Mutating a nanobody against a MarR family regulator

The target is a MarR family winged helix-turn-helix transcriptional regulator from an unclassified Arthrobacter.

Target sequence: MPTPEEIALPVSSGDLISALGRLQAAEQRLAAALLRYMRLNQSDMRALNYLIECGNQGLVATPGAIAAHLHISTASTTKLLDRLQRAGHITRQAHPSDRRALAIAITPETHQAALRSVSSQQARRCRVAARLTPAERQAVMRFLDDMASEVEASESEPGGGET

Starting nanobody, numbered sequentially along the chain: QVQLVESGGRLVQTGGSLRLSCAASGDTFSTSVMGWFRQAPGKEREFVAAIVRNEGVTYYADSVAGRFTISRDNAKNTVALQMNSLKPEDTAIYYCAAGSLNLLPGMFRYWGQGTQVTVSS

Predicted starting complex, target first:
Amino acid sequence: MPTPEEIALPVSSGDLISALGRLQAAEQRLAAALLRYMRLNQSDMRALNYLIECGNQGLVATPGAIAAHLHISTASTTKLLDRLQRAGHITRQAHPSDRRALAIAITPETHQAALRSVSSQQARRCRVAARLTPAERQAVMRFLDDMASEVEASESEPGGGET
Amino acid sequence: QVQLVESGGRLVQTGGSLRLSCAASGDTFSTSVMGWFRQAPGKEREFVAAIVRNEGVTYYADSVAGRFTISRDNAKNTVALQMNSLKPEDTAIYYCAAGSLNLLPGMFRYWGQGTQVTVSS
Repeated sequence: MPTPEEIALPVSSGDLISALGRLQAAEQRLAAALLRYMRLNQSDMRALNYLIECGNQGLVATPGAIAAHLHISTASTTKLLDRLQRAGHITRQAHPSDRRALAIAITPETHQAALRSVSSQQARRCRVAARLTPAERQAVMRFLDDMASEVEASESEPGGGET
Repeated sequence: QVQLVESGGRLVQTGGSLRLSCAASGDTFSTSVMGWFRQAPGKEREFVAAIVRNEGVTYYADSVAGRFTISRDNAKNTVALQMNSLKPEDTAIYYCAAGSLNLLPGMFRYWGQGTQVTVSS
């Protein structure tokens, strides 16, 4: 009888679904580790991502807009902004069209940290993908494309379809 | 839905300069970052430089910092990479990439076909 190492066990469809779950869990742990490293909570991260998006759209972010986006009180927003400013992530500036209002902006250092994170993650994932043969990459691509299509179809029927 | 087309790759001598360009088309309003990666023969694809759509915030790999400059023209939806003081180790296929900028889960979702840069001795 061959040893377990000499017999390759078949990969079931359930094994593939479990692997997607493991990847999702690993990504969640990475996000949590980044929050701890940066000493940010979840609301802090949501605020910073909103500010990045405002900058990309040429929109001026105000404390009121941040409060509305996060669904938090004015008092909570002030505490959040104080924390982010102390940590060097944002500045408060005079609003360009209303001298009595504040404009909130991401610091260049935090922008660069975000760019570094995105670029580093992409480079690491490219190295993992390069370990696959061309045939293996084609199979993985087909599977991921099919799953993405299934998820997109489910967006219009989130409680499940008739089939 | 986003298509990226690189141009400008060619043969240059060591110490020379070269400018690459990347034109984006399609639904480009959803991309907040554009950048360049490169892949040398027999090596893994590596990051070169990136820029955000806002006030030109940039980030460079250590190997190219001070020699390469990334810029973009938002009206034309293009990104350029000015490469100065080129070295033989800069020889690679250069790929344009575009994607989202978030602390997590940011990623480069769209890729061009690549343009060859060769730096001779």

All structures and binding effects here are model predictions, so experiments might show something different.

For the F29S variant, the predicted verdict is inconsequential. Phe29 in CDR1 has no steady target contact, while serine there makes a backbone hydrogen bond to target Asn56. Binder Arg53 also gains a hydrogen bond to Asn56 and binder Ser32 loses one, so the changes may offset each other. The starting design stays.

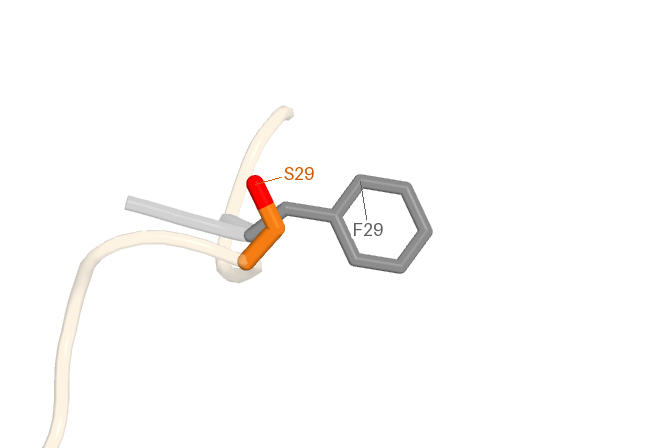
F29S, with the old side chain gray and the new one orange; target residues, blue in close-ups, are too distant to appear here. Here and below, any dashes link polar atoms that lie close in one sampled model; the description keeps to bonds found in a majority of the models.

Looking at S32Y+A50V, the predicted binding verdict is unfavorable. Ser32 in CDR1 hydrogen bonds to target Asn56, and Ala50 in CDR2 only grazes target Leu115 and Ser119. The variant has no reliable modelled placement, so its contacts cannot show which mutation hurts. Neither is kept.

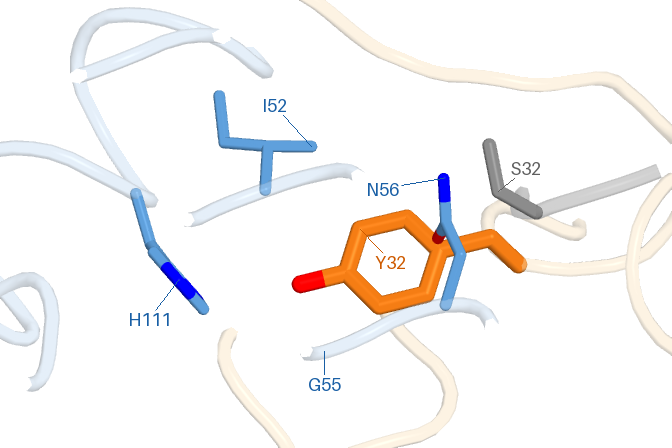
S32Y beside target Ile52, Gly55, Asn56 and His111.

There is reason to expect that V52D+L101V makes binding neither stronger nor weaker. In CDR2, Asp52 trades valine's packing against target Leu115 for a hydrogen bond and packing with target His111. In CDR3, the shorter Val101 gives up leucine's contacts with target Ile52, Ala114 and Leu115. The polar gain may balance the hydrophobic loss, and the start remains the best design so far.

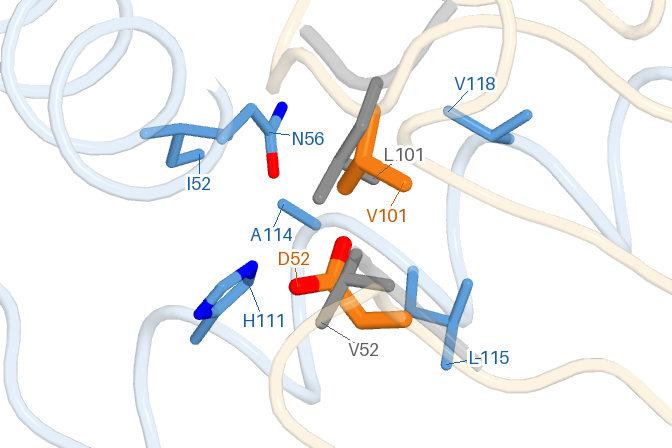
V52D+L101V among target Ile52, His111, Ala114 and Leu115.

For V57H+F108S, the computed verdict is strongly detrimental. Val57 in CDR2 rests against target His111, while Phe108 in CDR3 covers target Val118 and Gln122. The variant finds no convincing pose and is dropped. Losing the aromatic ring is a plausible cause, but the histidine could contribute too.

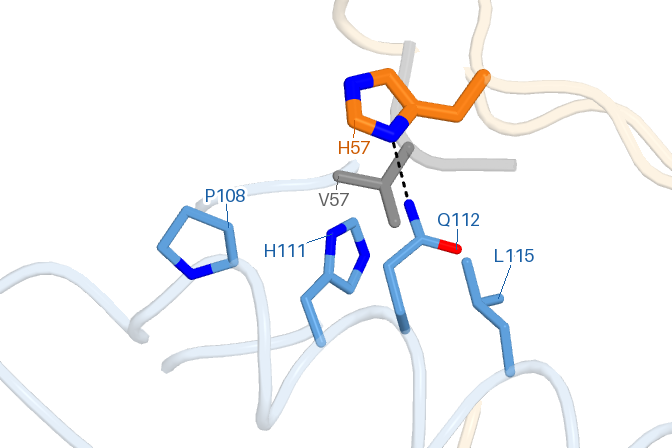
V57H near target Pro108, His111, Gln112 and Leu115.

Looking at G106A, the modelled verdict is neutral. Gly106 in CDR3 only skims target Val118 and Gln121, and alanine's methyl group adds packing against Val118. That small contact apparently buys little, so glycine stays.

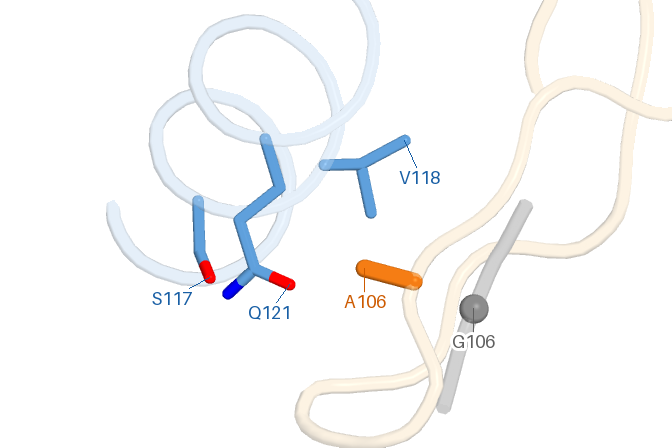
G106A next to target Ser117, Val118 and Gln121.

There is reason to expect that S100K+M107F makes binding stronger. Both CDR3 positions touch the target only lightly: Ser100 lies by target Val118 and Lys100 by target Glu53, while Phe107, like the methionine, brushes target Val118, Gln122 and Arg125. Elsewhere, binder Phe29 and Arg53 take over hydrogen bonding to target Asn56 from binder Ser32. Charge attraction between lysine and glutamate may help, though neither mutation is tested alone. This becomes the best design so far.

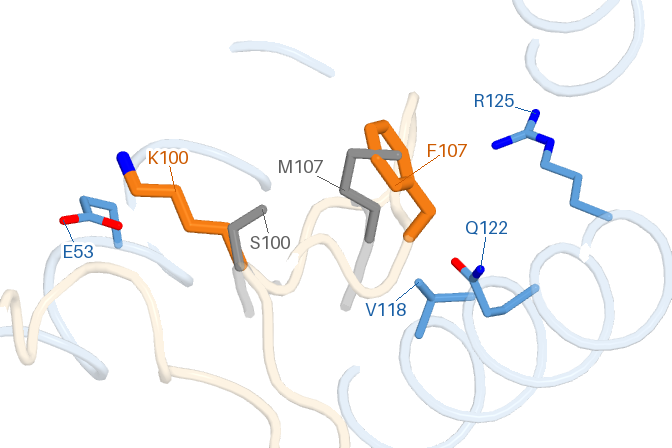
S100K+M107F with target Glu53, Val118, Gln122 and Arg125.

For A50L, the predicted verdict is beneficial. Alanine at this CDR2 position hardly reaches target Leu115, whereas leucine packs against it, probably filling a hydrophobic gap. Contacts also shift farther away, with binder Glu55 meeting target Gly55 and binder Leu104 exchanging target Leu34 for Met45. A50L is carried forward.

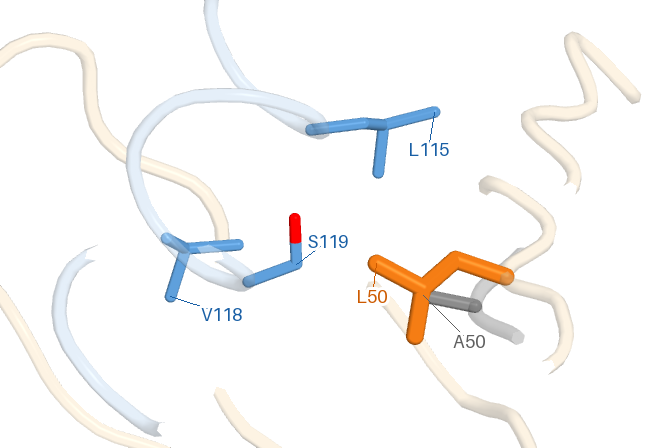
A50L facing target Leu115, Val118 and Ser119.

Looking at N102L, the computed binding verdict is unfavorable. Asn102 in CDR3 sits against target Asn49, and leucine keeps only a trace of that contact. Binder Phe29, Glu55 and Pro105 also lose packing. A polar amide seems a better neighbor for the target's asparagine, and Asn102 is retained.

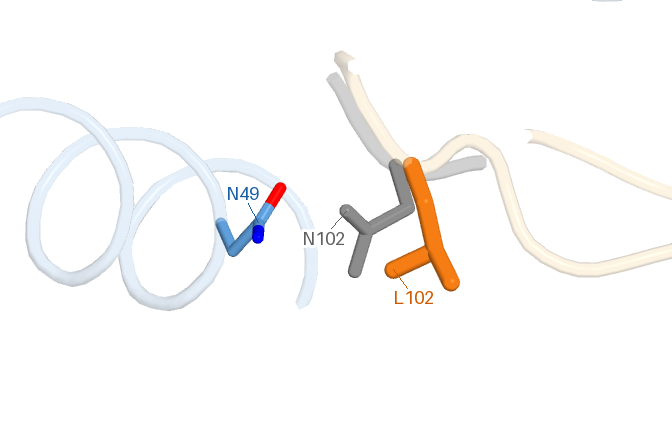
N102L beside target Asn49.

There is reason to expect that S32Y+L101I makes binding much weaker. Tyr32 loses serine's contact with target Asn56. Ile101 still touches target Leu115 but leaves Ile52 and Ala114 for Val118, and its backbone bonds to Asn56. Binder Phe29 loses its own bond to Asn56, suggesting that the loops settle differently. Both variants containing S32Y fare worse, but neither isolates it. The pair is discarded.

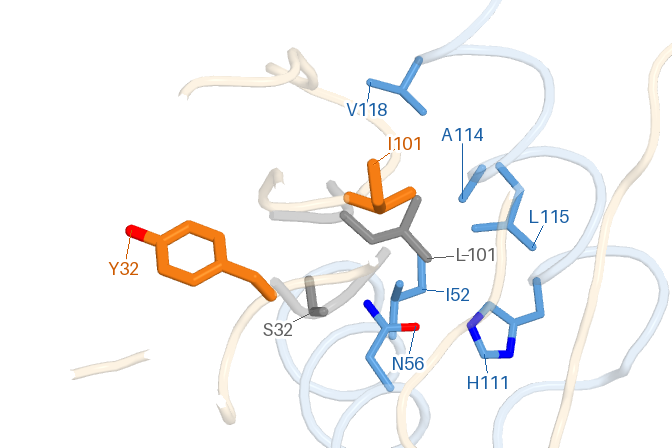
S32Y+L101I among target Ile52, Asn56, Ala114, Leu115 and Val118.

For F108Y, the modelled verdict is strongly detrimental. Binder Phe108 lies against target Val118 and Gln122, with a backbone hydrogen bond to the latter. Adding just a hydroxyl leaves no trustworthy pose. The site may lack the room or the polar partner that this group needs, so phenylalanine stays.

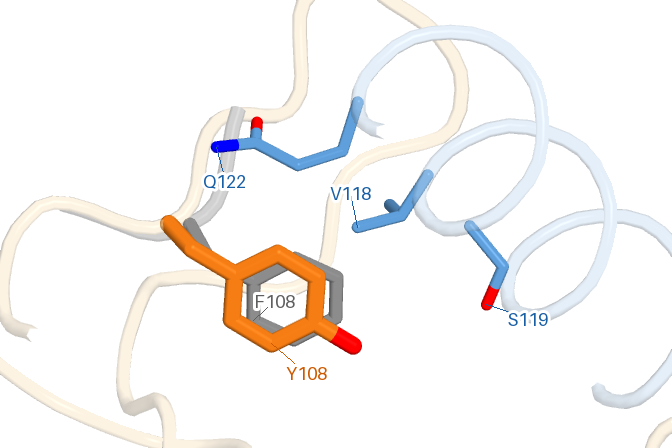
F108Y near target Val118, Ser119 and Gln122.

Looking at L103F+P105G, both in CDR3, the predicted verdict is favorable. Leu103 contacts target Met45, Leu48, Ile52, Thr110 and Ala114. Phe103 keeps Leu48, Thr110 and the backbone bond to target Asn49, and reaches target Met38, Leu40 and His89. Gly105 gives up proline's packing against target Leu30, Ala31, Leu34 and Gln121. A more flexible loop might let the ring settle into this largely hydrophobic pocket, but the credit belongs to the pair. Both join the best design so far.

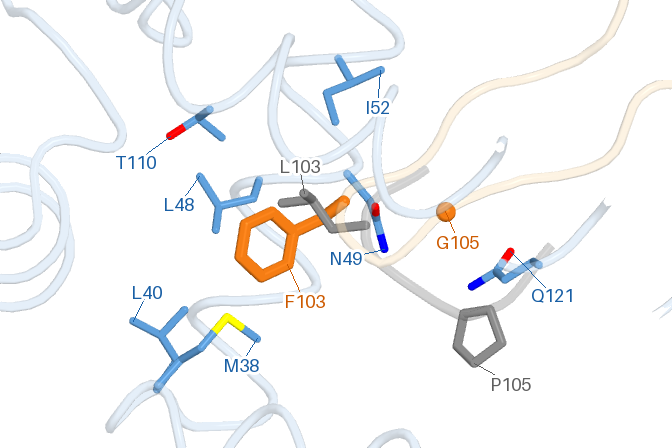
L103F+P105G with target Met38, Leu40, Leu48, Asn49, Thr110 and Gln121.

There is reason to expect that L101Q makes binding much weaker. Binder Leu101 now covers target Ala114, Leu115 and Val118. Glutamine keeps only Leu115 from that set and adds a hydrogen bond to target His111. The bond apparently cannot repay the cost of placing an amide on a nonpolar patch, and leucine is kept.

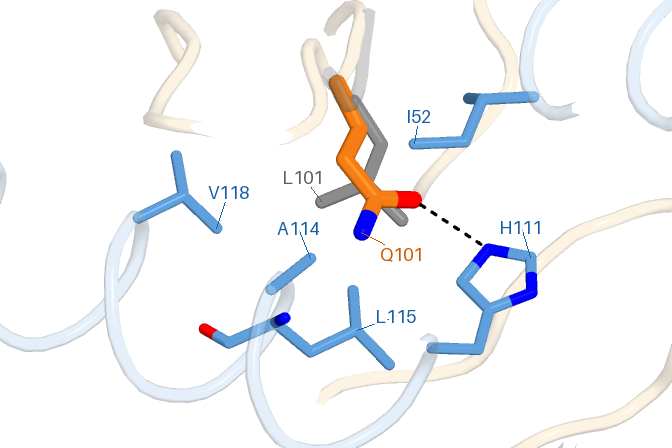
L101Q among target His111, Ala114, Leu115 and Val118.

For Y59R+F103W, the computed verdict is strongly detrimental. In CDR2, Arg59 loses tyrosine's contact with target Gln112 and brings a positive charge close to target Arg116. Trp103 gains target Met45 but loses Leu40, His89 and Thr110. Charge repulsion and an oversized ring are both reasonable suspects, and neither mutation goes forward.

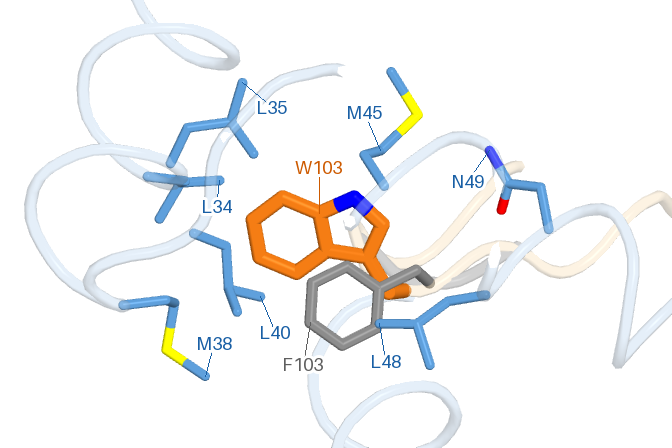
F103W with target Met38, Leu40, Met45, Leu48 and Asn49.

Looking at F103Q+G105N, the predicted verdict is very unfavorable. Glutamine replaces the ring lodged among target Met38, Leu40 and Leu48, and asparagine adds bulk where glycine just brushes target Val118 and Gln121. With no dependable pose for the variant, lost hydrophobic burial and loop crowding remain guesses. The pair is dropped.

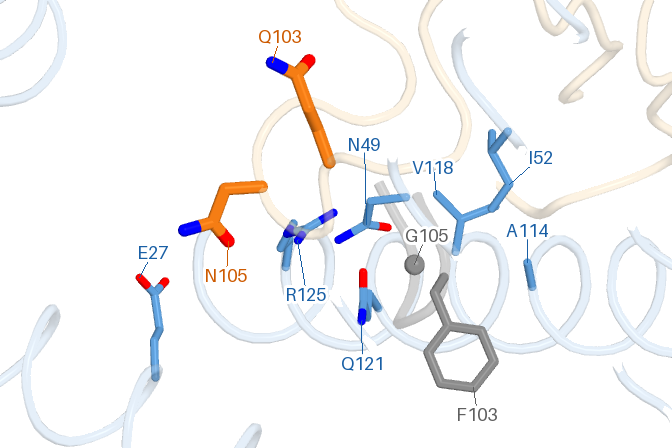
F103Q+G105N laid onto the earlier design's pose, near target Asn49, Ile52, Val118 and Gln121.

There is reason to expect that E55S+G106S weakens binding considerably. Glu55 in CDR2 leans on target Gly55 and His111, while the shorter serine scarcely reaches the target. Binder Gly106 by now makes backbone hydrogen bonds to target Gln121 and Arg125, which Ser106 loses. A new salt bridge from binder Glu44 to target Arg127 evidently does not compensate, and the variant is set aside.

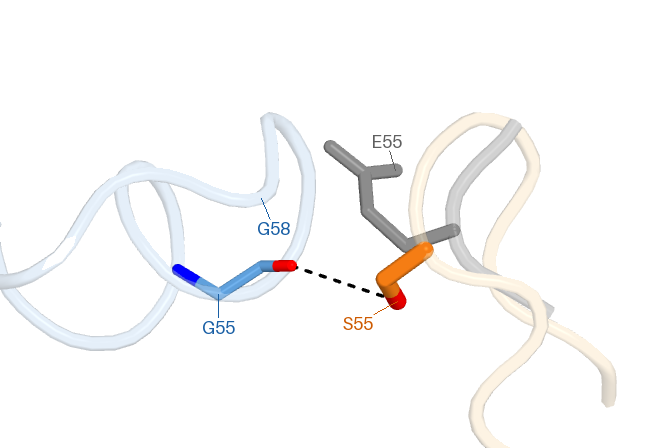
E55S, with the old binder laid onto the new pose, near target Gly55 and Gly58.

For L50P+L104I, the modelled verdict is detrimental. Binder Pro50 still meets target Leu115. Ile104 in CDR3 keeps target Ala31 and Leu34 and adds Leu35, but the backbone bonds from binder positions 104 and 106 to target Gln121 disappear. Those losses, or backbone strain from proline, could explain the result. Both leucines stay.

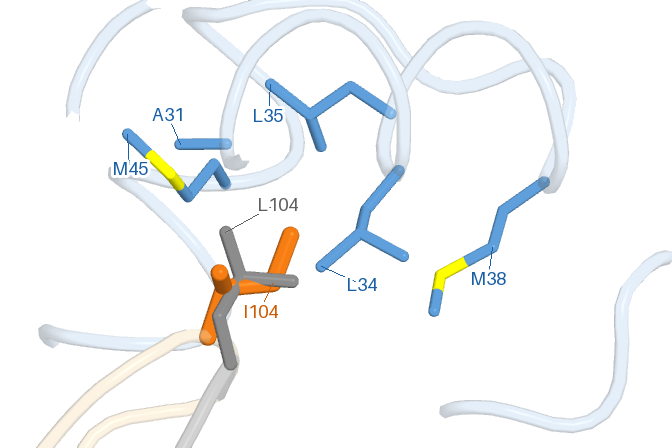
L104I beside target Ala31, Leu34 and Leu35.

Looking at Y59F+L104A, the computed verdict is unfavorable. Phe59 holds on to target Leu115 and Arg116 but loses Gln112. Ala104 touches target Met45 and makes backbone bonds to Ser117 and Gln121, yet gives up leucine's packing against Ala31 and Leu34. Either trimmed side chain could be responsible, and neither is adopted.

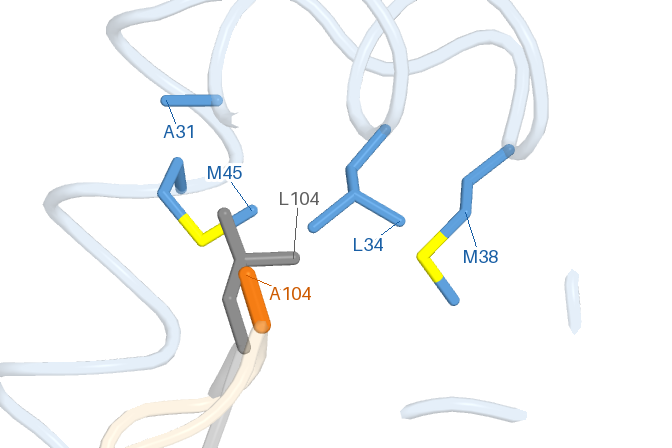
L104A with target Ala31, Leu34, Met38 and Met45.

There is reason to expect that V57A+G106P makes binding much weaker. Ala57 loses valine's close fit against target Pro108, His111 and Gln112. Pro106 contacts target Val118 but forfeits the backbone bonds to Gln121 and Arg125, perhaps because its ring restricts the loop's shape. The best design so far is unchanged.

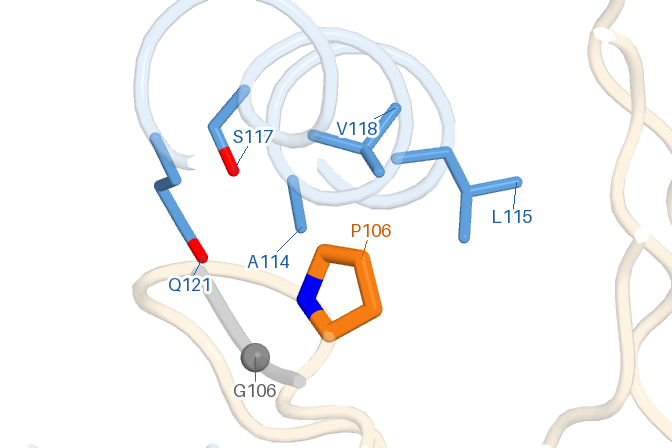
G106P near target Ser117, Val118 and Gln121.

The best design overall is A50L+S100K+L103F+P105G+M107F. It is predicted to bind far better than the start, and its interface is modelled with confidence.

Final sequence: QVQLVESGGRLVQTGGSLRLSCAASGDTFSTSVMGWFRQAPGKEREFVALIVRNEGVTYYADSVAGRFTISRDNAKNTVALQMNSLKPEDTAIYYCAAGKLNFLGGFFRYWGQGTQVTVSS

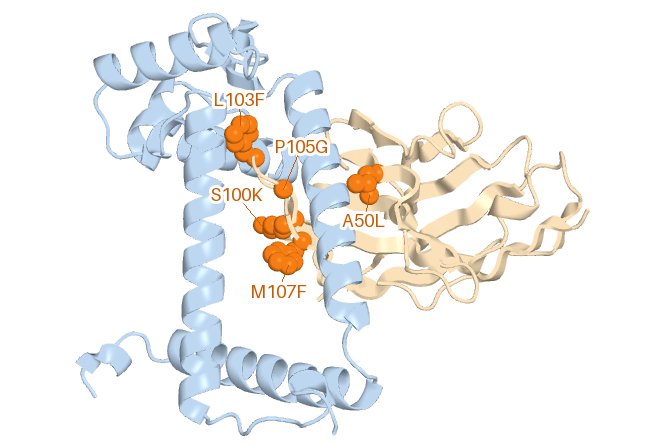
The final complex, with the target pale blue, the binder pale orange and side chains that differ from the start as orange spheres.

The predictions favor a binder that covers the target's Ala114, Leu115 and Val118 patch with nonpolar side chains. Leu50, Leu101 and Phe108 each have support from a single mutation, although valine at 101 is tolerated alongside V52D. They also favor binder Phe103, paired with Gly105, in the pocket around target Met38, Leu40 and Leu48, and a polar Asn102 beside target Asn49.

Evidence from paired mutations supports binder Leu104 against target Ala31 and Leu34, and binder Glu55, Val57 and Tyr59 around target His111 and Gln112. It also supports Lys100 with Phe107, which in the final model form a salt bridge to target Glu53 and pack against target Arg125, respectively. At binder position 106, glycine suits the backbone bonds to target Gln121 and Arg125, though alanine is neutral before those bonds form.

The predictions most directly disfavor glutamine at binder position 101, leucine at 102 and tyrosine at 108. With less certainty, they argue against tyrosine at 32, a positive charge at 59, tryptophan or glutamine at 103, and changes that cost CDR3 its backbone bonds to target Gln121.